# Mutations in a minibinder and their predicted effects

The target was an acyl-CoA dehydrogenase/oxidase C-terminal domain-containing protein.

Target sequence: MRVGSSVAAMIAGVAQAAFEAAMAYSKERVAFGRPICKFQVNRFKLVEMGMMVETSKLLVYKAAWLCDQKRPFAKEASMAKLFASEAACRITGQAVQLHGGYGYMKEYPVERYFRDARAGTIFEGTSEIQHEVIARLMGI

Starting binder sequence: MSRELFIMIFKEILEIAEEYVAGRMNLSFEDKILLRDIIGRMIRYVPDELYPRGKKLYDKLNEEVERERRRR

Predicted complex (target, then binder):
């Protein structure tokens, strides 16, 4: 269970790094005379990324808090890992799209974060396996 | 994300709010705002039996966030 919590925290960190890179790029990159973060479609994407990062961190925090309280936390650790893995993959994918061709060709940090997010999901099992672990721990 | 997982995540988020309101867990001002906002976005898509629980926690968090904001 501690391994699952540590992996979830690591994956949330990858998601945060990818989000921060996307934010920085969107403020610096200009299109049509404006930073691309000023266009509504990109603003909505950035808000959604930020929300997924913070939700991942809260779930990781809850699992750690339960552990510190000497309370069962296996379910919460698995849920944190599952959500953080899905968030990291979505955020890094969106960050690569936001960077456009430069995200692929120049080996920008966001491309490495995308590969790391995929490795995280394979390393700890698939989403379906985590759903089964969580369901069993809930008694269903 | 499946509906079942969405509901489970929502319940976990509500439990964070409950532990905070009960005084057993501490949250920064920024985390209280985030928690309120997450509950508010998810509550529209949850089963009817979870809505009153979520609404109560949202309103409590919102009151505390707005009170603290006025002090700042």
């Amino acid at each position: 269970m501690r391994v699952g919590s540590s992996v979830a925290a690591m994956i949330a960190g990858v998601a945060q790094a990818a989000f921060e890179a996307a934010m920085a790029y969107s403020k610096e990159r200009v299109a049509f005379g404006r930073p691309i973060c000023k266009f509504q479609v990109n603003r909505f994407k950035l808000v959604e990324m930020g929300m997924m990062v913070e939700t991942s961190k809260l779930l990781v925090y809850k699992a750690a808090w339960l552990c510190d309280q000497k309370r069962p936390f296996a379910k919460e650790a698995s849920m944190a890992k599952l959500f953080a893995s899905e968030a990291a993959c979505r955020i890094t994918g969106q960050a690569v799209q936001l960077h456009g061709g430069y995200g692929y060709m120049k080996e920008y940090p966001v491309e490495r974060y995308f590969r790391d997010a995929r490795a995280g999901t394979i390393f700890e099992g698939t989403s379906e396996i985590q759903h089964e672990v969580i369901a069993r721990l809930m008694g269903i | 994300m499946s509906r079942e997982l969405f509901i489970m995540i929502f319940k976990e988020i509500l439990e964070i709010a409950e532990e905070y309101v009960a005084g057993r867990m501490n949250l920064s001002f920024e985390d209280k705002i985030l928690l309120r906002d997450i509950i508010g976005r998810m509550i529209r898509y949850v089963p009817d039996e979870l809505y009153p629980r979520g609404k109560k926690l949202y309103d409590k968090l919102n009151e505390e966030v707005e009170r603290e904001r006025r002090r700042r």

All structures and outcomes were computational predictions, and none was confirmed by experiment.

## Round 1: E19R

E19, in the binder's first helix, lay against target W65 and formed a salt bridge with target R71. Given E19R, the variant was expected to bind less well than the parent sequence, the best design so far. It could not be placed reliably, probably because attraction to R71 became repulsion.

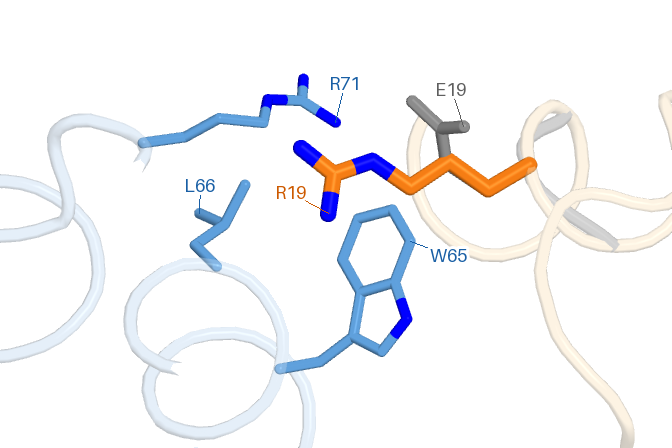
E19R overlaid on the parent pose near target W65 and R71, with the old side chain gray, the new orange and target residues blue. Dashes in these pictures mark polar contacts in a single prediction; a bond that most other predictions lack is treated as absent in the text.

## Round 2: L34I

L34, in the second helix, touched target E54 and L58. L34I seemed highly favorable to predicted binding and entered the parent sequence. Isoleucine retained only the E54 contact, which did not explain the gain.

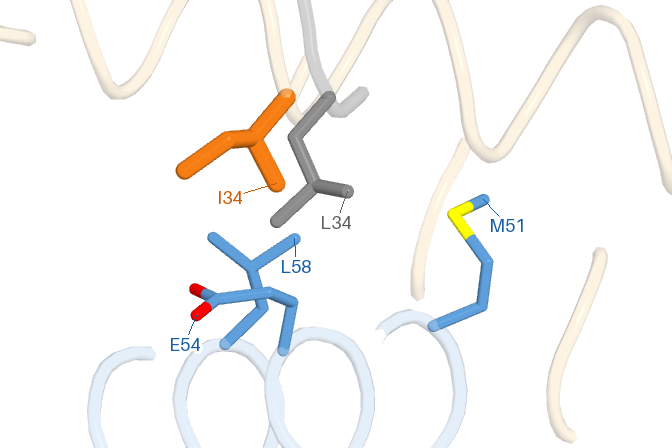
L34I near target M51, E54 and L58.

## Round 3: L5I + E12Y

In the first helix, L5 rested on target L82. E12 touched target M79 and formed salt bridges with K62 and K75, close to the like-charged E76. For L5I + E12Y, the computed binding verdict was strongly unfavorable, and no dependable pose emerged. Tyrosine's bulk or isoleucine's branching may have interfered.

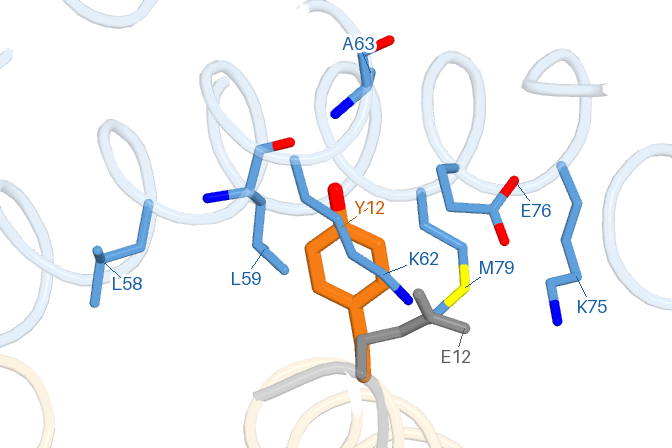
E12Y overlaid on the parent pose near target K62, K75, E76 and M79.

## Round 4: R24I + M25Q

In the loop following the first helix, R24 grazed target W65, while M25 lay against Y61 and W65. R24I + M25Q brought a large regression in predicted binding, leaving the pose uncertain. Polar glutamine may have suited those aromatic rings poorly, although R24I could also have contributed.

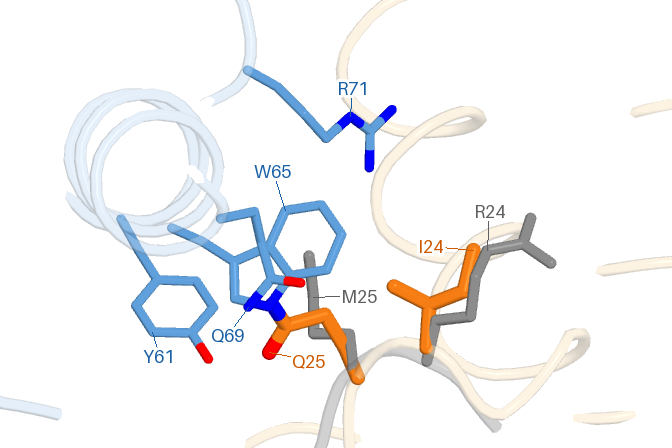
M25Q and R24I overlaid on the parent pose near target Y61 and W65.

## Round 5: I9T

I9, in the first helix, contacted target L59 and F83. With I9T, the variant was expected to fall short of the parent sequence in binding. The smaller, more polar threonine reached only F83, suggesting a loss of hydrophobic packing.

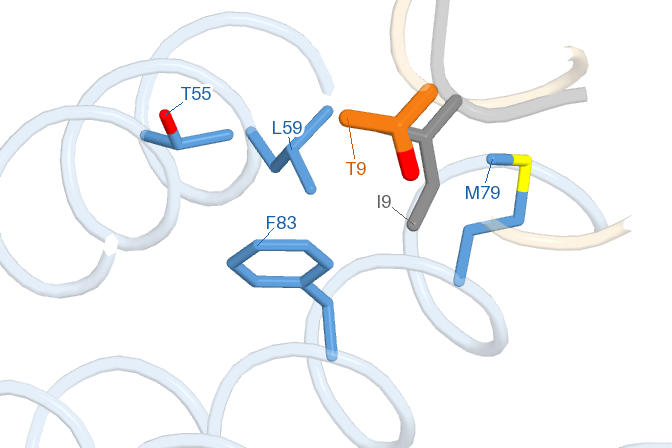
I9T near target L59 and F83.

## Round 6: L5E + L35Y

L5 met target L82, and L35, in the second helix, brushed target L58. L5E + L35Y appeared very unfavorable to modelled binding and gave no credible placement. A charge beside L82 or a bulky ring beside L58 could have been responsible.

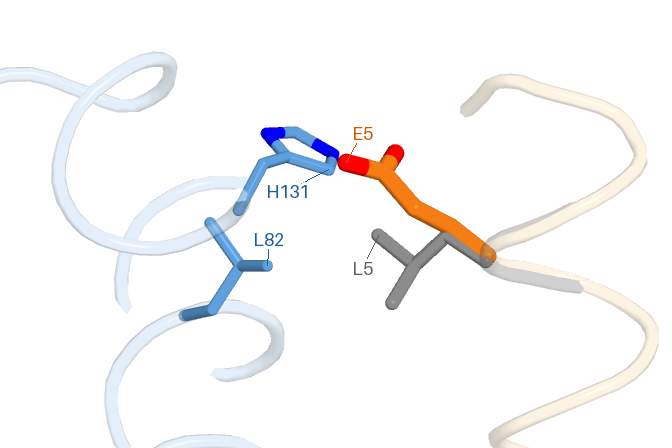
L5E overlaid on the parent pose near target L82 and H131.

## Round 7: I9T + D31A + M42R

I9 touched target L59 and F83, whereas D31 and M42, in the second helix, had no persistent target partners. The predicted binding verdict on I9T + D31A + M42R was strongly negative, with no reliable pose. The decline exceeded that of I9T alone, suggesting that at least one accompanying mutation added harm.

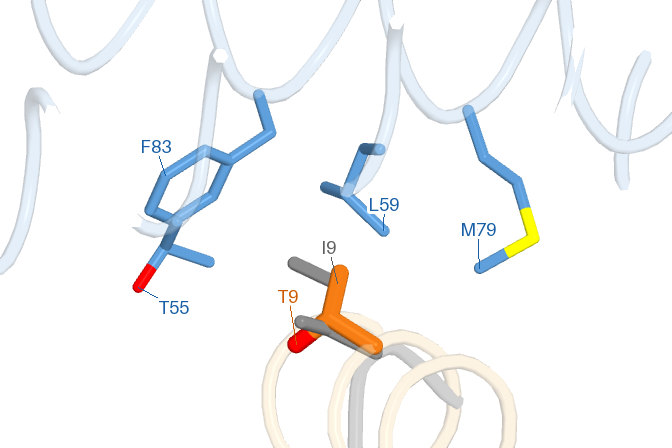
I9T overlaid on the parent pose near target L59 and F83.

## Round 8: M8H + E12Y + R24P

M8, in the first helix, lay against target M79, I134 and M138. E12 engaged target K62, K75 and M79, and R24 skimmed W65. M8H + E12Y + R24P marked a steep drop in computed binding and left the placement unresolved. Rings on the helix face or proline's constraint on the loop were possible causes.

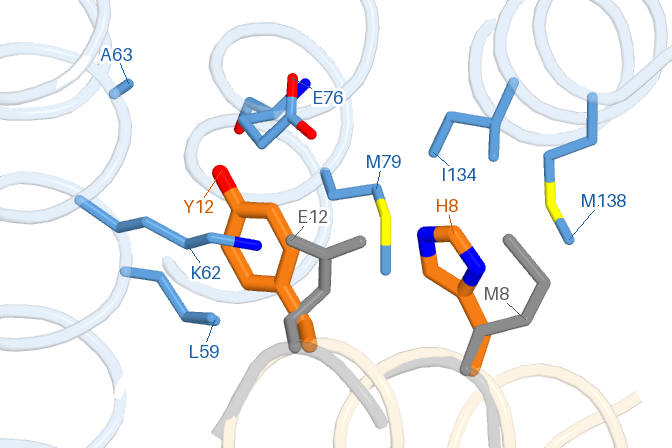
E12Y and M8H overlaid on the parent pose near target K62, M79, I134 and M138.

## Round 9: M8F

M8 still touched target M79, I134 and M138. Given M8F, the variant was expected to bind far less well than the parent sequence. No trustworthy pose was found, perhaps because a rigid ring, as with histidine before, fitted poorly where a flexible chain had lain.

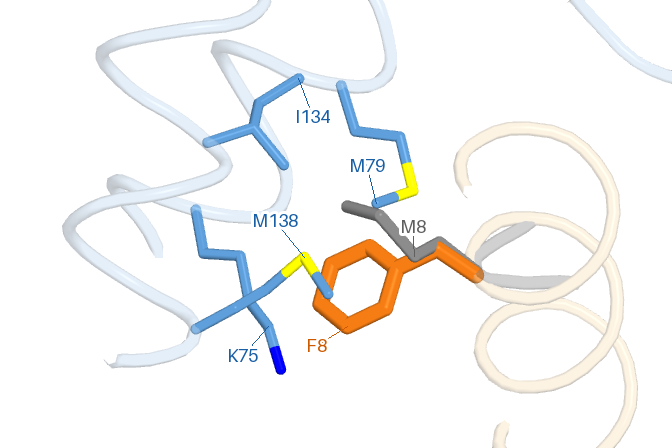
M8F near target M79, I134 and M138.

## Round 10: I13L

I13, in the first helix, rested on target L58. I13L seemed favorable to predicted binding and was carried forward. Leucine kept that contact, while binder E12 gained target L59 and binder I38 lost target M51. Its different branching may have let the helix settle better.

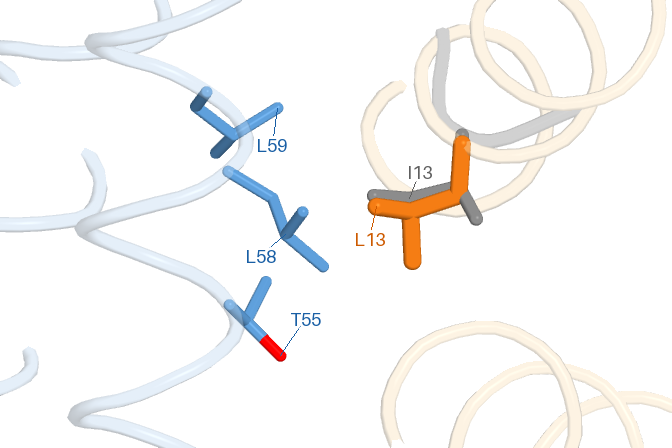
I13L near target T55, L58 and L59.

## Round 11: I9T

In the updated parent sequence, I9 still met target L59 and F83. For I9T, the modelled binding verdict was unfavorable. Threonine again lost L59, and new contacts from binder L5 to target E86 and binder L13 to target T55 apparently did not compensate.

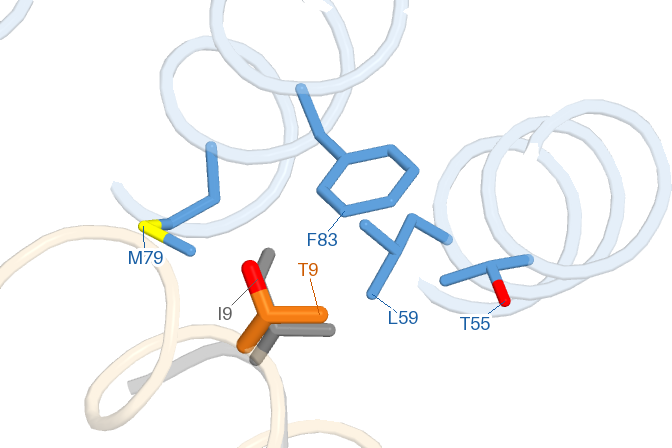
I9T near target T55, L59 and F83.

## Round 12: E12Q + P52R

E12 touched target L59 and M79 and paired with K62 and K75 beside the acidic E76. P52, in the third helix, had no stable target contact. E12Q + P52R improved predicted binding, and both were retained.

Q12 gave up the salt bridges but kept L59 and M79, and it both packed against and hydrogen-bonded to K62. R52 remained without a partner. Removing repulsion from E76 without adding tyrosine's bulk plausibly helped, although neither mutation was tested alone.

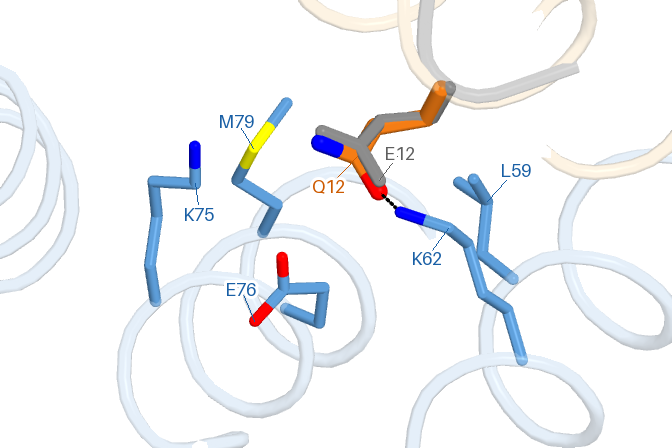
E12Q near target L59, K62, E76 and M79.

## Round 13: M25W

The loop residue M25 lay against target Y61 and W65. With M25W, binding was expected to fall far below that of the parent sequence. Tryptophan kept both contacts and added target K62, but binder N26 lost its backbone hydrogen bond to Y61. The large ring probably displaced the loop.

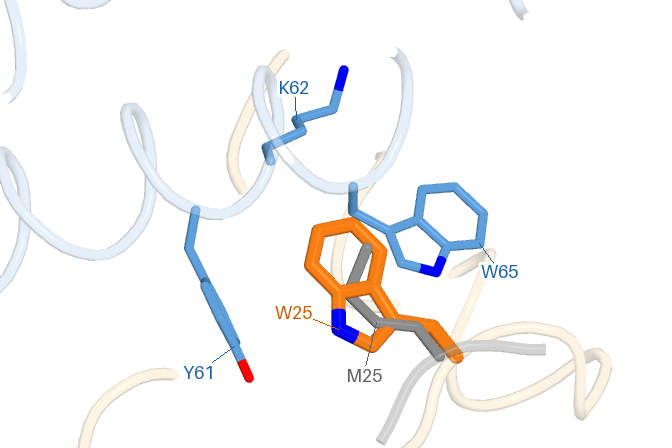
M25W near target Y61, K62 and W65.

## Round 14: I9T + K11E + I34K

I9 contacted target L59 and F83, its helix neighbor K11 had no lasting target contact, and I34 touched target E54. I9T + K11E + I34K appeared favorable to computed binding, and all three joined the parent sequence.

T9 kept only F83, and E11 found no partner. K34 lay along E54 and added a salt bridge to it, while binder L27 gained target Y61. Because I9T alone had been unfavorable in earlier backgrounds, the new charge pair may have offset its cost, but no variant isolated that effect.

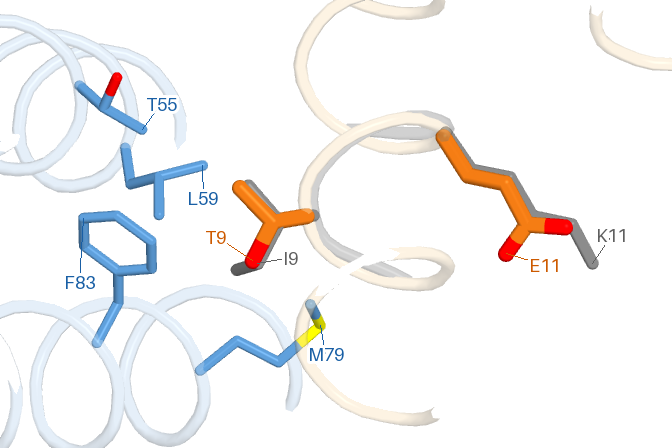
I9T and K11E, shown with target T55, L59, M79 and F83.

## Round 15: M8Q

By this stage M8 touched only target M79. The predicted binding verdict on M8Q was roughly neutral, and methionine was kept. Glutamine preserved the contact, suggesting, alongside the ring substitutions, that a slender, flexible shape mattered more here than hydrophobicity.

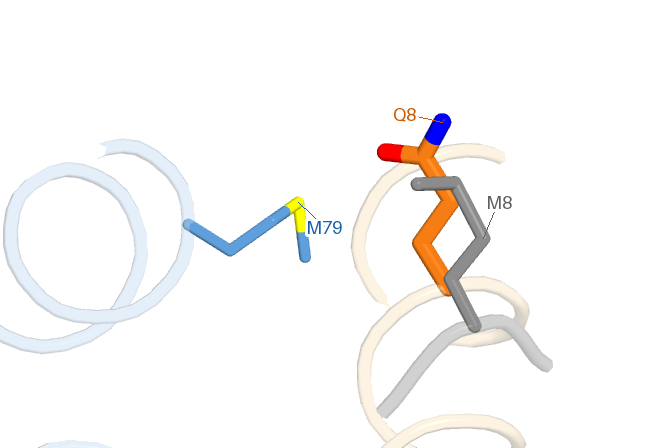
M8Q beside target M79.

## Round 16: R24K + I38L

R24 lightly touched target W65, and I38, in the second helix, contacted target M51, E54 and T55. R24K + I38L produced a large regression in modelled binding. K24 packed more fully against W65, and L38 kept the same partners. Binder M8 gained target M138, while binder L13 lost target T55. These modest shifts did not account for the decline.

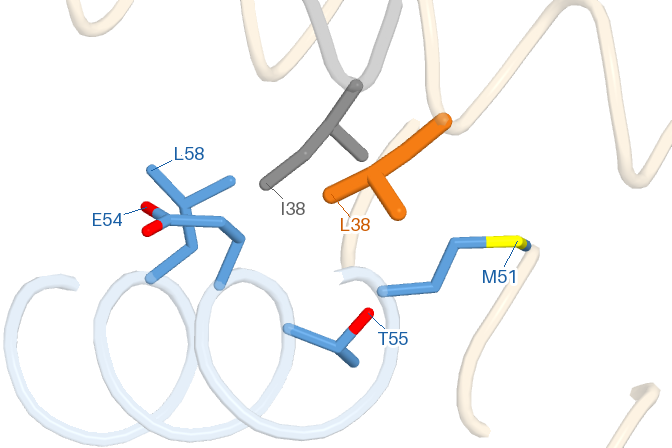
I38L near target M51, E54 and T55.

## Round 17: M1K

M1, at the binder's amino terminus, rested on target F83. Given M1K, the variant was expected to bind much less well than the parent sequence. Lysine made no sustained contact, probably because its charged tip was a poor partner for the aromatic surface.

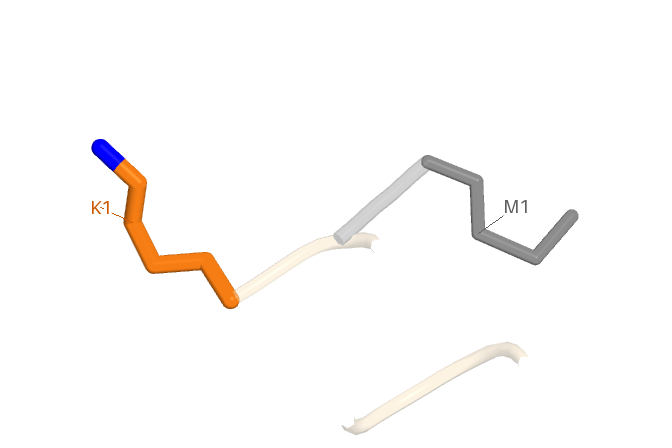
M1K, with the old binder overlaid on the new pose and no target residue close enough to draw.

## Round 18: M1V + M25W + R41W

M1 touched target F83, M25 met target Y61 and W65, and R41, in the second helix, lay against target M51. M1V + M25W + R41W seemed highly unfavorable to predicted binding.

V1 lost F83 and merely grazed target E86, while W25 added target K62 and W41 added target E48. Binder E19 lost its salt bridge to target R71, and binder N26 and L27 lost their contacts with target Y61. M25W had been damaging alone and probably disturbed the loop again, leaving the other mutations' effects unclear.

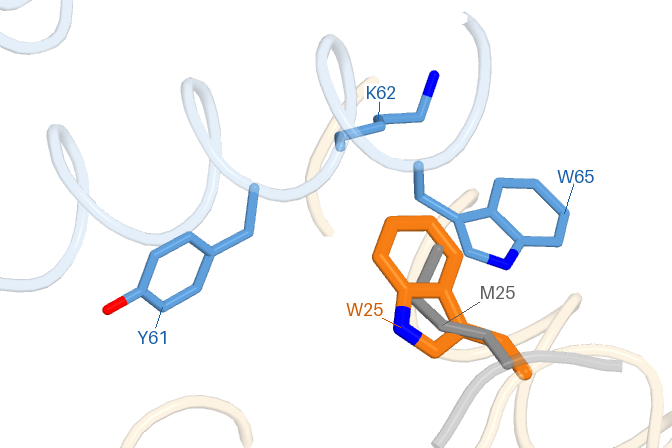
M25W shown with target Y61, K62 and W65.

## The final design

The best design came from round 14 and carried I9T + K11E + E12Q + I13L + L34K + P52R relative to the start. It was predicted to bind far better than the starting binder, with a confidently modelled interface.

Final binder sequence: MSRELFIMTFEQLLEIAEEYVAGRMNLSFEDKIKLRDIIGRMIRYVPDELYRRGKKLYDKLNEEVERERRRR

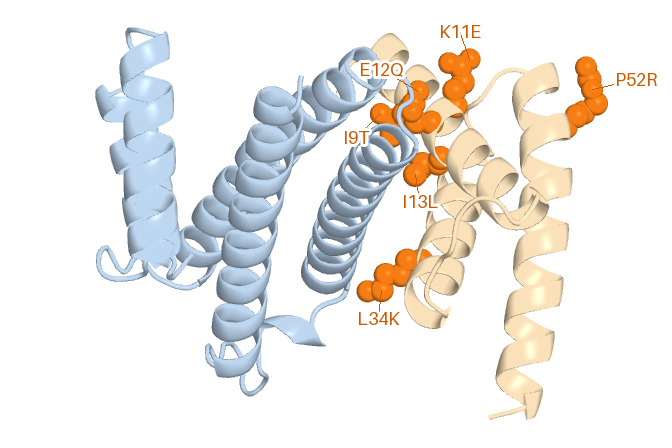
The final complex, with the target pale blue, the binder pale orange and side chains differing from the start as orange spheres.

## What the predictions favored

Along the binder's first helix, the predictions favored nonpolar side chains against the target's hydrophobic surface, with leucine at 13 on target T55 and L58. L5 on target L82 and I16 on L58 extended this face, though neither was varied alone. Position 9 preferred isoleucine in direct comparisons, despite the final threonine. Position 8 accepted flexible methionine or glutamine against target M79, and the terminal methionine appeared to need its reach to target F83.

The favored polar residues complemented nearby target charges: glutamate at 19 for R71 and, within combined mutations, glutamine at 12 between K62 and E76 and lysine at 34 for E54. Isoleucine had also clearly outperformed leucine at 34, and the best design kept I38 against target M51, E54 and T55. In the loop, methionine at 25 suited target Y61 and W65 while leaving binder N26 its backbone hydrogen bond.

The predictions argued against positive charge at binder positions 1 and 19, phenylalanine at 8 and tryptophan at 25. Tyrosine at 12 and substitutions at 24 were also suspect, but appeared only in combinations. Overall, side chains that fitted the available space were favored over larger ones that merely touched more of the target.